Nanobody versus a RelE/ParE-family toxin: a round-by-round look at the interface

The residue to look at first on this target is a tyrosine. It sits on a helical face crowded with aspartates and glutamates, so it offers a flat aromatic surface in the middle of a strongly negative patch. A few greasy side chains, an arginine and a glycine fill in around it. A binder here has to deal with both the charge and the ring.

The target is a type II toxin-antitoxin system toxin of the RelE/ParE family, from Aeromonas; toxins of this kind are normally held in check by a partner antitoxin protein. The binder is a nanobody, a single antibody domain that reaches its target mostly through three loops, CDR1, CDR2 and CDR3. Every structure and every outcome below is a structure prediction model's opinion of the interface, not something measured at a bench.

Target sequence: MNSFSLGWEDAALDDRGAIYEFLVEFNLEAAERTDRLIEEAAESLMLQPHRHPACSDGNGRKMVLTKIPFILIYSVDTKMNCVRVMRVFHQAQKIPKLDH

Starting nanobody: QVQLVESGGGSVQAGGSLRLSCAASGRITWKTTRAWFRQAPGKERENVAVIKGYSGKTYYAESVKGRFTISRDNAKNTVYLQMNSLKPEDTAVYYCAASVKVINGLLKESDVRYWGQGTQVTVSS

Here is the predicted structure of the unmutated complex.
Amino acid sequence: MNSFSLGWEDAALDDRGAIYEFLVEFNLEAAERTDRLIEEAAESLMLQPHRHPACSDGNGRKMVLTKIPFILIYSVDTKMNCVRVMRVFHQAQKIPKLDH
Amino acid sequence: QVQLVESGGGSVQAGGSLRLSCAASGRITWKTTRAWFRQAPGKERENVAVIKGYSGKTYYAESVKGRFTISRDNAKNTVYLQMNSLKPEDTAVYYCAASVKVINGLLKESDVRYWGQGTQVTVSS
């Protein structure tokens, strides 16, 4: 079974940094656990990147995490065999509409 | 508790090089944005370099571009400032800093959450 490569757009890495910096002020263990779960969720996309629904605006796909209240927005490039995480949002955040 | 500890300061002739180090402890890790500021006598403290958490993307003040390089060693929770082609105007107290805000570019003092004690760099003619 061929897996996809996994990449992170700069905006997604910025999102991870903001989440981590927010959480570390309260609980280092929670910050580390949350970031580990984000990474693990993204890694799961490498095997079945199409299992999650497309976003309604047509810009990528949305994975809702079950163990922590976050959402990954990602795209799949089947020509390059690559999954790219574009954003990481808290479930309560209002997700901005993105232009393609 | 959070500590940022600078080292590597000293005196050098113009054209020389120094490497500053900043070890962090407590809640500050490689996942946190880190920066170097400096304050010359009689001047406001200015940001000279930034390295973002995660991405490692770097930003530099125009006055140091091409001469200074910020880098990090994640295992040691340490950031570095390699200063080459030093000039007398680089003479300042250099401060390590950490931010909890996501900023694309240089930081203002108000963006900084944690400061080090500072290390003196003196560049003689």

Numbers simply count along each chain as shown, not in an antibody numbering scheme. The tyrosine is Tyr20 of the target, and the acids around it include Asp10, Asp14, Glu21, Glu25, Glu32 and Asp35. Each round tests one substitution on the incumbent, the best design so far. The first incumbent is the starting nanobody, and the model can't place it on the target with any confidence, so its contacts can't be read reliably.

The first round takes K31A, in CDR1. Lys31 is a long, positively charged side chain, though without a trusted placement nobody can say what it touches. The substitution is predicted to weaken binding, and the incumbent stays. Ala31 doesn't bring a reliable placement either. A likely reason is that alanine removes a positive charge that should suit such an acidic surface.

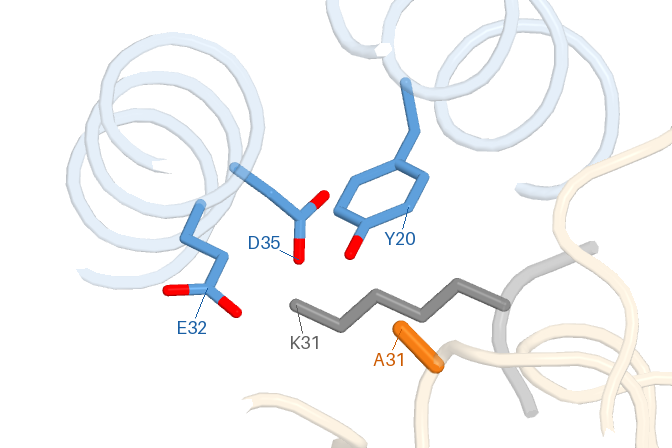
Close-up of K31A, with the old side chain in gray, the new one in orange and the target's Tyr20, Glu32 and Asp35 in blue. Dashes in these pictures mark polar contacts in a single prediction; the text goes by what most predictions agree on, which may be fewer bonds.

Next is Y54E, in CDR2. Tyr54 is a large aromatic residue with a polar hydroxyl, and its partners are equally unclear at this stage. Predicted affinity is lower with glutamate, so the starting nanobody remains the incumbent. The model still offers no placement worth trusting, which leaves only a general inference: a new negative charge is probably unwelcome near so many acids.

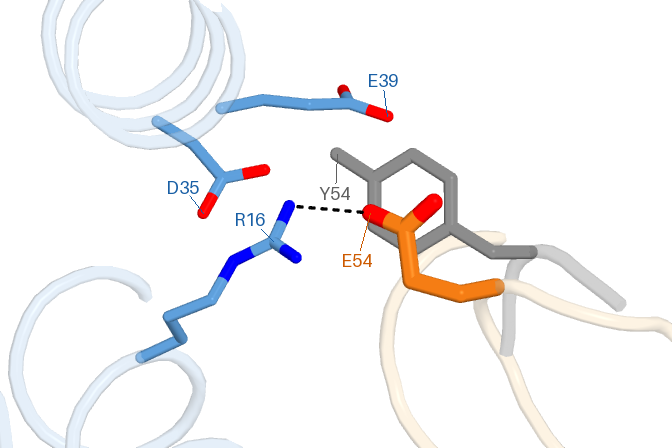
Close-up of Y54E, with the old binder laid onto the new pose and target residues Arg16, Asp35 and Glu39 drawn.

Back in CDR1, the substitution is T33I, which trades a small polar side chain for a greasy, branched one. Thr33 has no contacts that can be relied on. Predicted affinity is essentially unchanged, and the incumbent is kept. Ile33 makes no lasting contact with the target, which fits a swap that matters little either way.

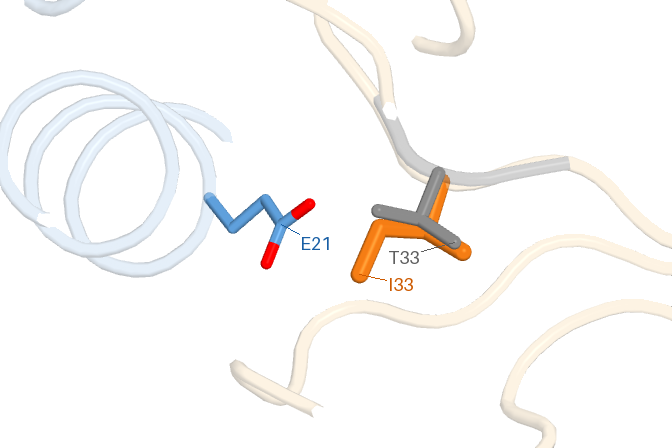
Close-up of T33I, with the target's Glu21 drawn.

Position 31 comes up again with K31L. Leucine keeps some of lysine's bulk but none of its charge, and the old lysine's contacts are still unresolved. This one is predicted to diminish binding, and the incumbent doesn't change. No dependable placement appears with Leu31. Since alanine and leucine differ in size but both lack charge, the missing positive charge is the simplest shared explanation.

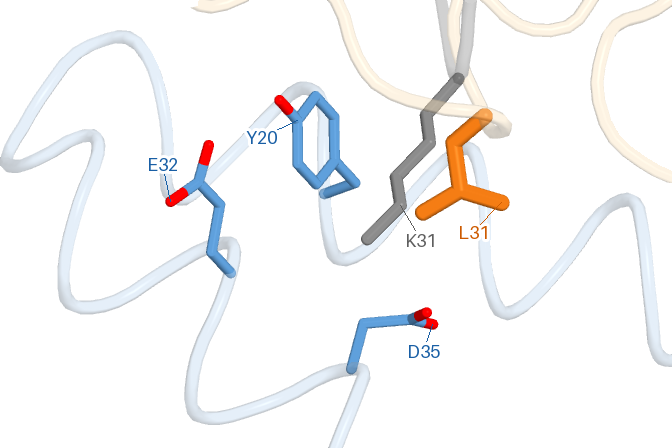
Close-up of K31L, with target residues Tyr20, Glu32 and Asp35 drawn.

Y54D puts the shorter acid at the CDR2 position, again replacing a tyrosine whose contacts are unknown. It is predicted to weaken binding, and the starting nanobody is still the incumbent. The model gives no firm placement for Asp54. As with glutamate, the plain reading is that an acid in place of an aromatic ring is a poor match for a negative surface.

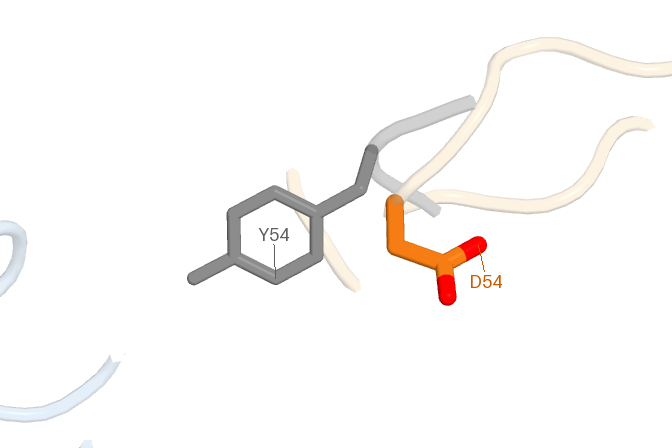
Close-up of Y54D, with the old binder laid onto the new pose; no target residue is close enough to be drawn.

The next round moves to CDR3 with V100R. Val100 is small, greasy and uncharged, with no trustworthy contacts of its own. The substitution is predicted to boost binding by a large margin, and it is carried forward as the new incumbent. The model now has a placement it can support, with Arg100 lightly touching the target's Glu21 and Glu25. Those touches are too slim to account for the whole gain, but a positive charge near two glutamates is a sensible part of it.

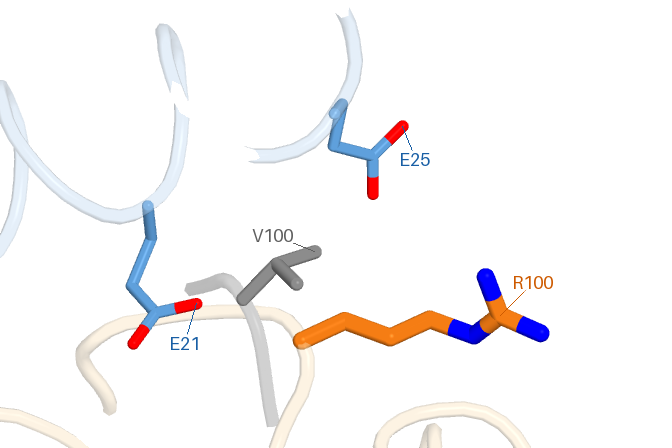
Close-up of V100R, with the target's Glu21 and Glu25 drawn.

One position earlier in CDR3 is S99R. In the incumbent, Ser99 only grazes the target's Glu21. Adding a second arginine beside Arg100 is predicted to weaken binding, so the incumbent holds. Arg99 finds no stable partner. Elsewhere, Ser55 gains a hydrogen bond to Asp14, and Lys57 packs against Asp10 and forms a salt bridge with Asp14, while Thr32 loses its hydrogen bond to Glu21 and Val102 loses its packing on Ala18. Apparently a positive charge helps little here if it doesn't find an acid to pair with.

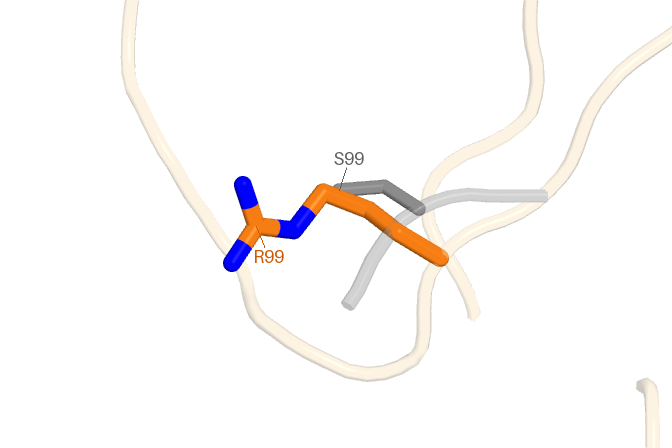
Close-up of S99R, with the old binder laid onto the new pose; no target residue is close enough to be drawn.

R100F then replaces the new arginine, which lightly touches Glu21 and Glu25, with a flat aromatic ring. Predicted affinity is lower, and Arg100 stays in the incumbent. Phe100 does lie against Glu21, Val24 and Glu25, and the binder's Arg113 gains a salt bridge with Glu25, but Thr32 loses its hydrogen bond to Glu21. More surface contact doesn't make up the difference, perhaps because phenylalanine has no charge to offer the two glutamates.

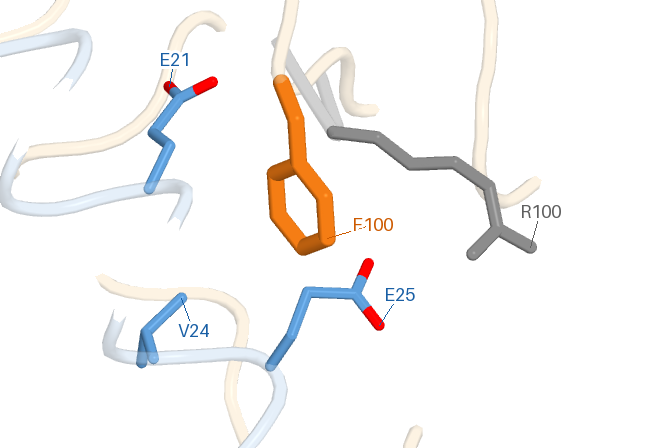
Close-up of R100F, with target residues Glu21, Val24 and Glu25 drawn.

With a usable placement, Tyr54 can finally be read: it packs against the target's Leu13, Arg16, Gly17, Tyr20 and Asp35, and hydrogen-bonds to Asp35. The substitution is Y54V. It leaves predicted affinity about where it was, and the incumbent is retained. Val54 keeps only Leu13 and Arg16. Around it, Arg27 gains a hydrogen bond to the backbone of Glu25, Lys31 packs on Asp35, and Thr33 hydrogen-bonds to Glu21 through its own backbone, while Thr32 loses its bond to Glu21. These gains may offset the smaller footprint of valine.

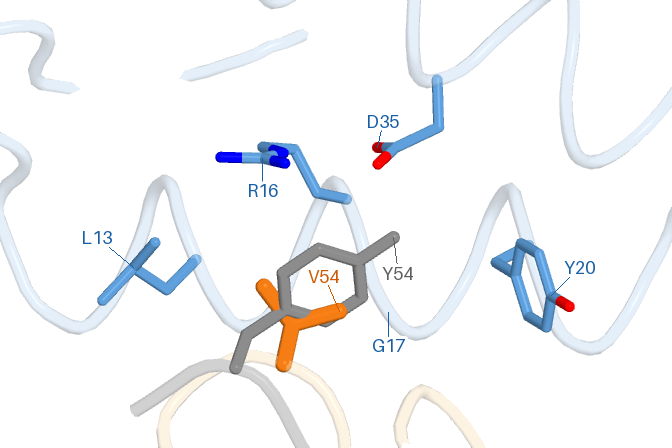
Close-up of Y54V, with target residues Leu13, Arg16, Gly17, Tyr20 and Asp35 drawn.

K31M returns to CDR1. In the incumbent, Lys31 packs on Tyr20 and forms salt bridges with Glu32 and Asp35. Methionine is long and flexible too, but uncharged. The substitution is predicted to weaken binding severely, and the incumbent stays. The trusted placement disappears altogether, so there are no new contacts to interpret. Losing the charge that pairs with two acids is the likely cause.

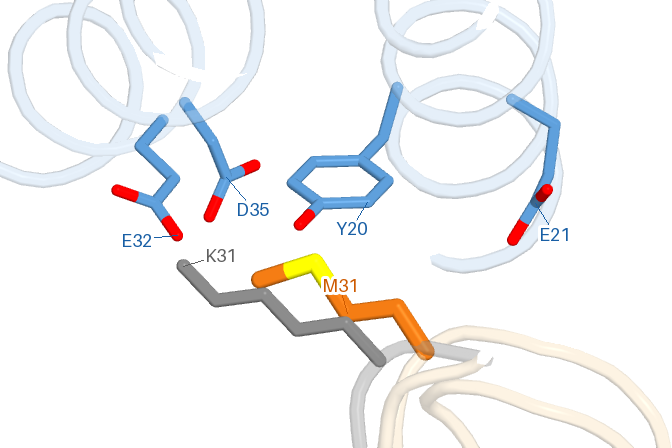
Close-up of K31M, with target residues Tyr20, Glu21, Glu32 and Asp35 drawn.

K52P is a CDR2 substitution at a lysine that forms a salt bridge with the target's Asp14. Predicted affinity is much lower, and Lys52 is kept. With Pro52 the model no longer commits to a placement. Proline removes the charge and also stiffens the backbone, and this round can't tell which of the two does the damage.

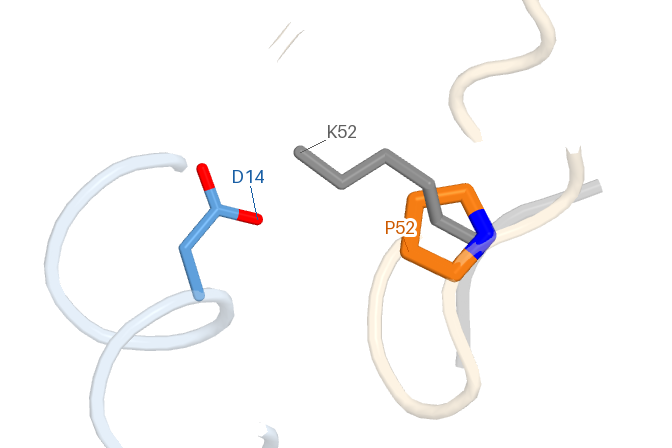
Close-up of K52P, with the target's Asp14 drawn.

In T32F, a small CDR1 side chain that hydrogen-bonds to Glu21 gives way to a large aromatic one. The substitution is predicted to diminish binding, leaving the incumbent in place. Phe32 packs on Tyr20 and Val24, Arg100 gains a salt bridge with Glu25, and Lys101 gains a hydrogen bond from its backbone to Glu21. On contacts alone this looks like a fair trade, so they don't explain the drop; the bulk of the ring may simply suit this spot poorly.

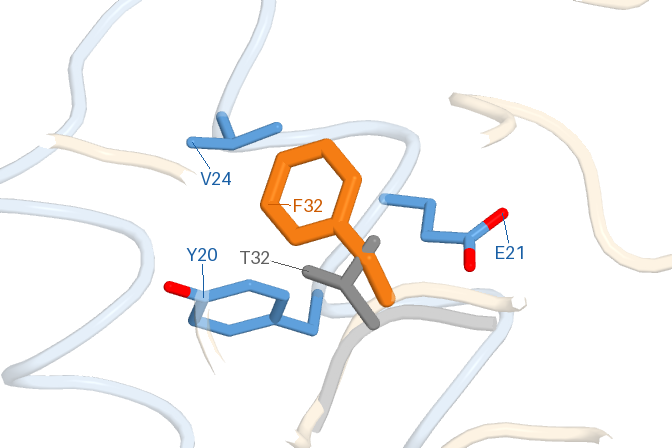
Close-up of T32F, with target residues Tyr20, Glu21 and Val24 drawn.

K31R swaps one positive side chain for another at the position that packs on Tyr20 and pairs with Glu32 and Asp35. There is no meaningful change in predicted affinity, and the incumbent keeps its lysine. Arg31 reproduces all of those contacts, and Arg100 gains salt bridges with Glu21 and Glu25. The preserved charge probably explains why position 31 accepts this swap, though the extra salt bridges bring no visible benefit.

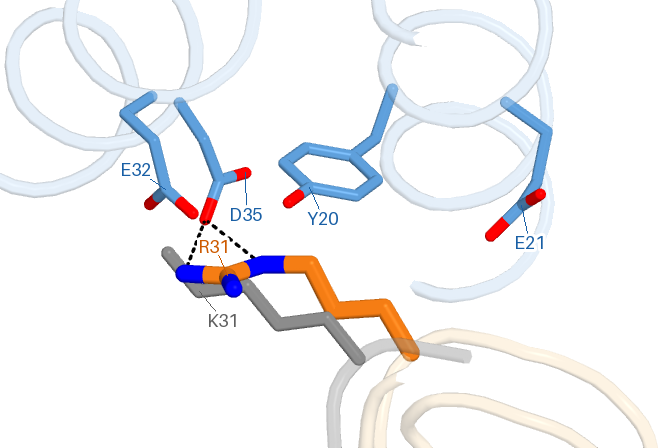
Close-up of K31R, with target residues Tyr20, Glu21, Glu32 and Asp35 drawn.

Y54F removes just the hydroxyl from Tyr54, the group behind its hydrogen bond to Asp35; the ring rests on Leu13, Arg16, Gly17, Tyr20 and Asp35. The substitution is predicted to strengthen binding, and Phe54 is carried forward in a new incumbent. All of the packing survives, the hydrogen bond goes, and Arg113 gains a salt bridge with Glu25. The ring seems to matter more than the hydroxyl, which may cost more to bury than its bond returns.

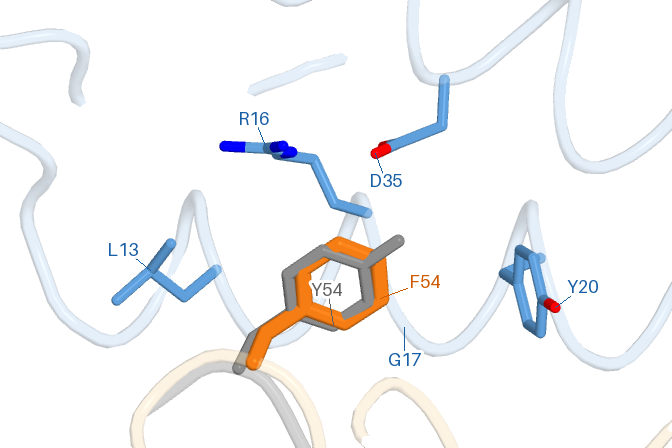
Close-up of Y54F, with target residues Leu13, Arg16, Gly17, Tyr20 and Asp35 drawn.

T32L tries a medium-sized greasy side chain where Thr32 both hydrogen-bonds to Glu21 and packs against it. Predicted affinity stays level, and the incumbent is unchanged. Leu32 gives up the hydrogen bond, keeps its packing on Glu21 and adds packing on Tyr20. So the loss of that bond can't by itself explain the phenylalanine result; leucine is smaller, which may be why it is tolerated.

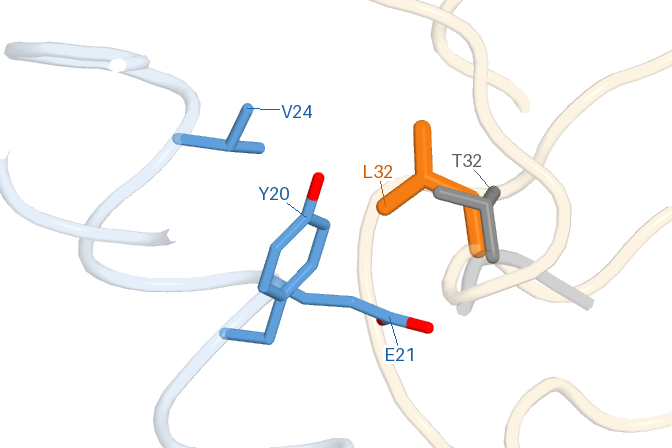
Close-up of T32L, with target residues Tyr20, Glu21 and Val24 drawn.

S99L goes back to the CDR3 serine that merely skims Glu21, this time with a greasy side chain. It is predicted to boost binding, and Leu99 joins Arg100 and Phe54 in the new incumbent. Leu99 itself touches Glu21 no more than serine did. The visible change is next door, where Arg100 now forms a salt bridge with Glu21 and packs on Val24 and Glu25. The benefit may therefore be indirect, through a better-settled neighbor.

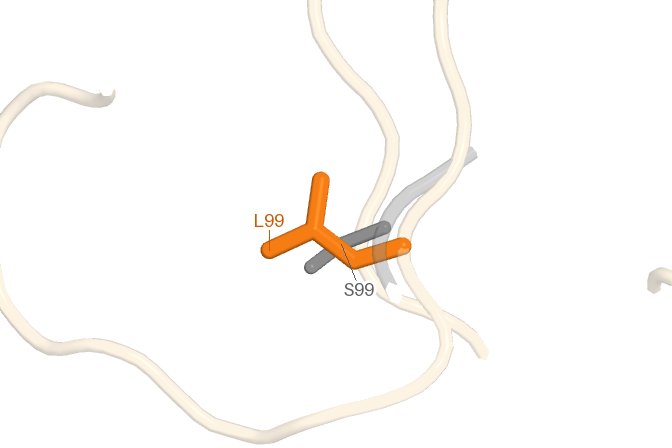
Close-up of S99L; no target residue is close enough to be drawn.

T32K places a positive charge where Thr32 hydrogen-bonds to and packs on Glu21. It is predicted to weaken binding drastically, and Thr32 remains. Lys32 does form salt bridges with Glu21 and Glu25 while still packing on Glu21, and the backbone of Thr33 gains a hydrogen bond to Glu21. But Arg100 loses its salt bridge with Glu21 and its packing on Val24 and Glu25. The two positive side chains probably compete for the same acids.

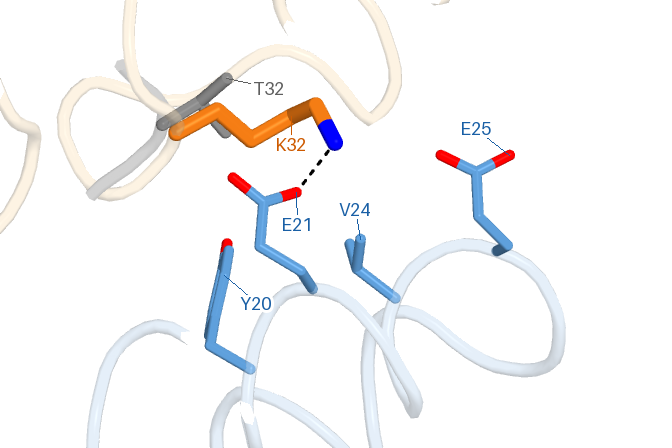
Close-up of T32K, with target residues Tyr20, Glu21, Val24 and Glu25 drawn.

K31M is tested again, now on the improved incumbent, where Lys31 still packs on Tyr20 and pairs with Glu32 and Asp35. Once more, predicted affinity is far lower, and the lysine stays. This time the model does give contacts: Met31 keeps its packing on Tyr20 but has no salt bridges. That points to the charge, rather than contact with the ring, as what the position needs most.

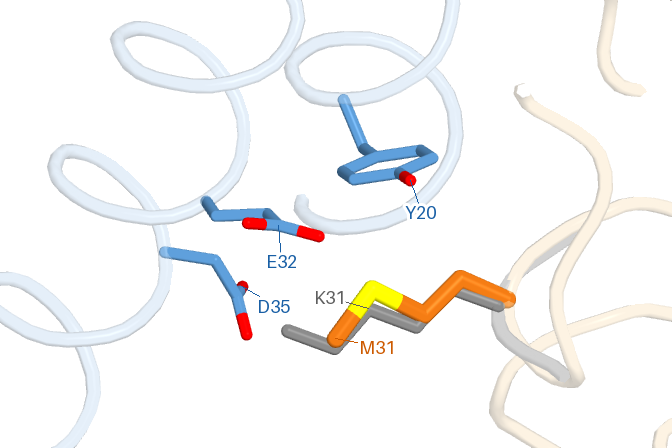
Close-up of K31M on the later incumbent, with target residues Tyr20, Glu32 and Asp35 drawn.

The overall best is the incumbent from the S99L round, which carries V100R, Y54F and S99L. It is predicted to bind far more strongly than the starting nanobody, with a placement the model is confident in.

Final design: QVQLVESGGGSVQAGGSLRLSCAASGRITWKTTRAWFRQAPGKERENVAVIKGFSGKTYYAESVKGRFTISRDNAKNTVYLQMNSLKPEDTAVYYCAALRKVINGLLKESDVRYWGQGTQVTVSS

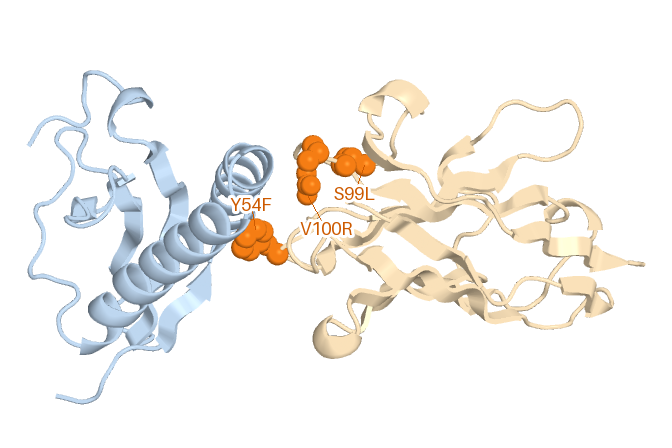
The whole final complex, with the target in pale blue, the binder in pale orange and the side chains that differ from the start as orange spheres.

What does this target want from a binder? Above all, the predictions favor positive side chains that each have an acid to themselves. Position 31 needs a long, charged one: lysine and arginine come out level, while alanine, leucine and methionine all lose. Position 100 favors arginine, facing Glu21 and Glu25, over valine or phenylalanine. Lys52 pairs with Asp14 and is worth keeping, although proline is the only alternative tried, so charge and backbone effects remain tangled there.

Position 54 favors a flat, greasy ring over Leu13, Arg16, Gly17 and Tyr20. Phenylalanine beats tyrosine, valine roughly matches tyrosine, and both acids do worse. Position 32 suits threonine; leucine is tolerated, phenylalanine is worse and lysine much worse. Position 99 favors leucine over serine, probably through its neighbor, while arginine there does worse. Position 33 looks indifferent to isoleucine, but that was tested only before there was a reliable placement.

The final model also shows Arg27, Lys57, Val102, Asn104 and Arg113 in contact with the target, but none of them was varied, so their importance is open. The things to avoid are negative charges at position 54, uncharged side chains at position 31, and extra positive charges that find no partner or crowd Arg100. On this surface, placing a charge well appears to count for more than adding another one.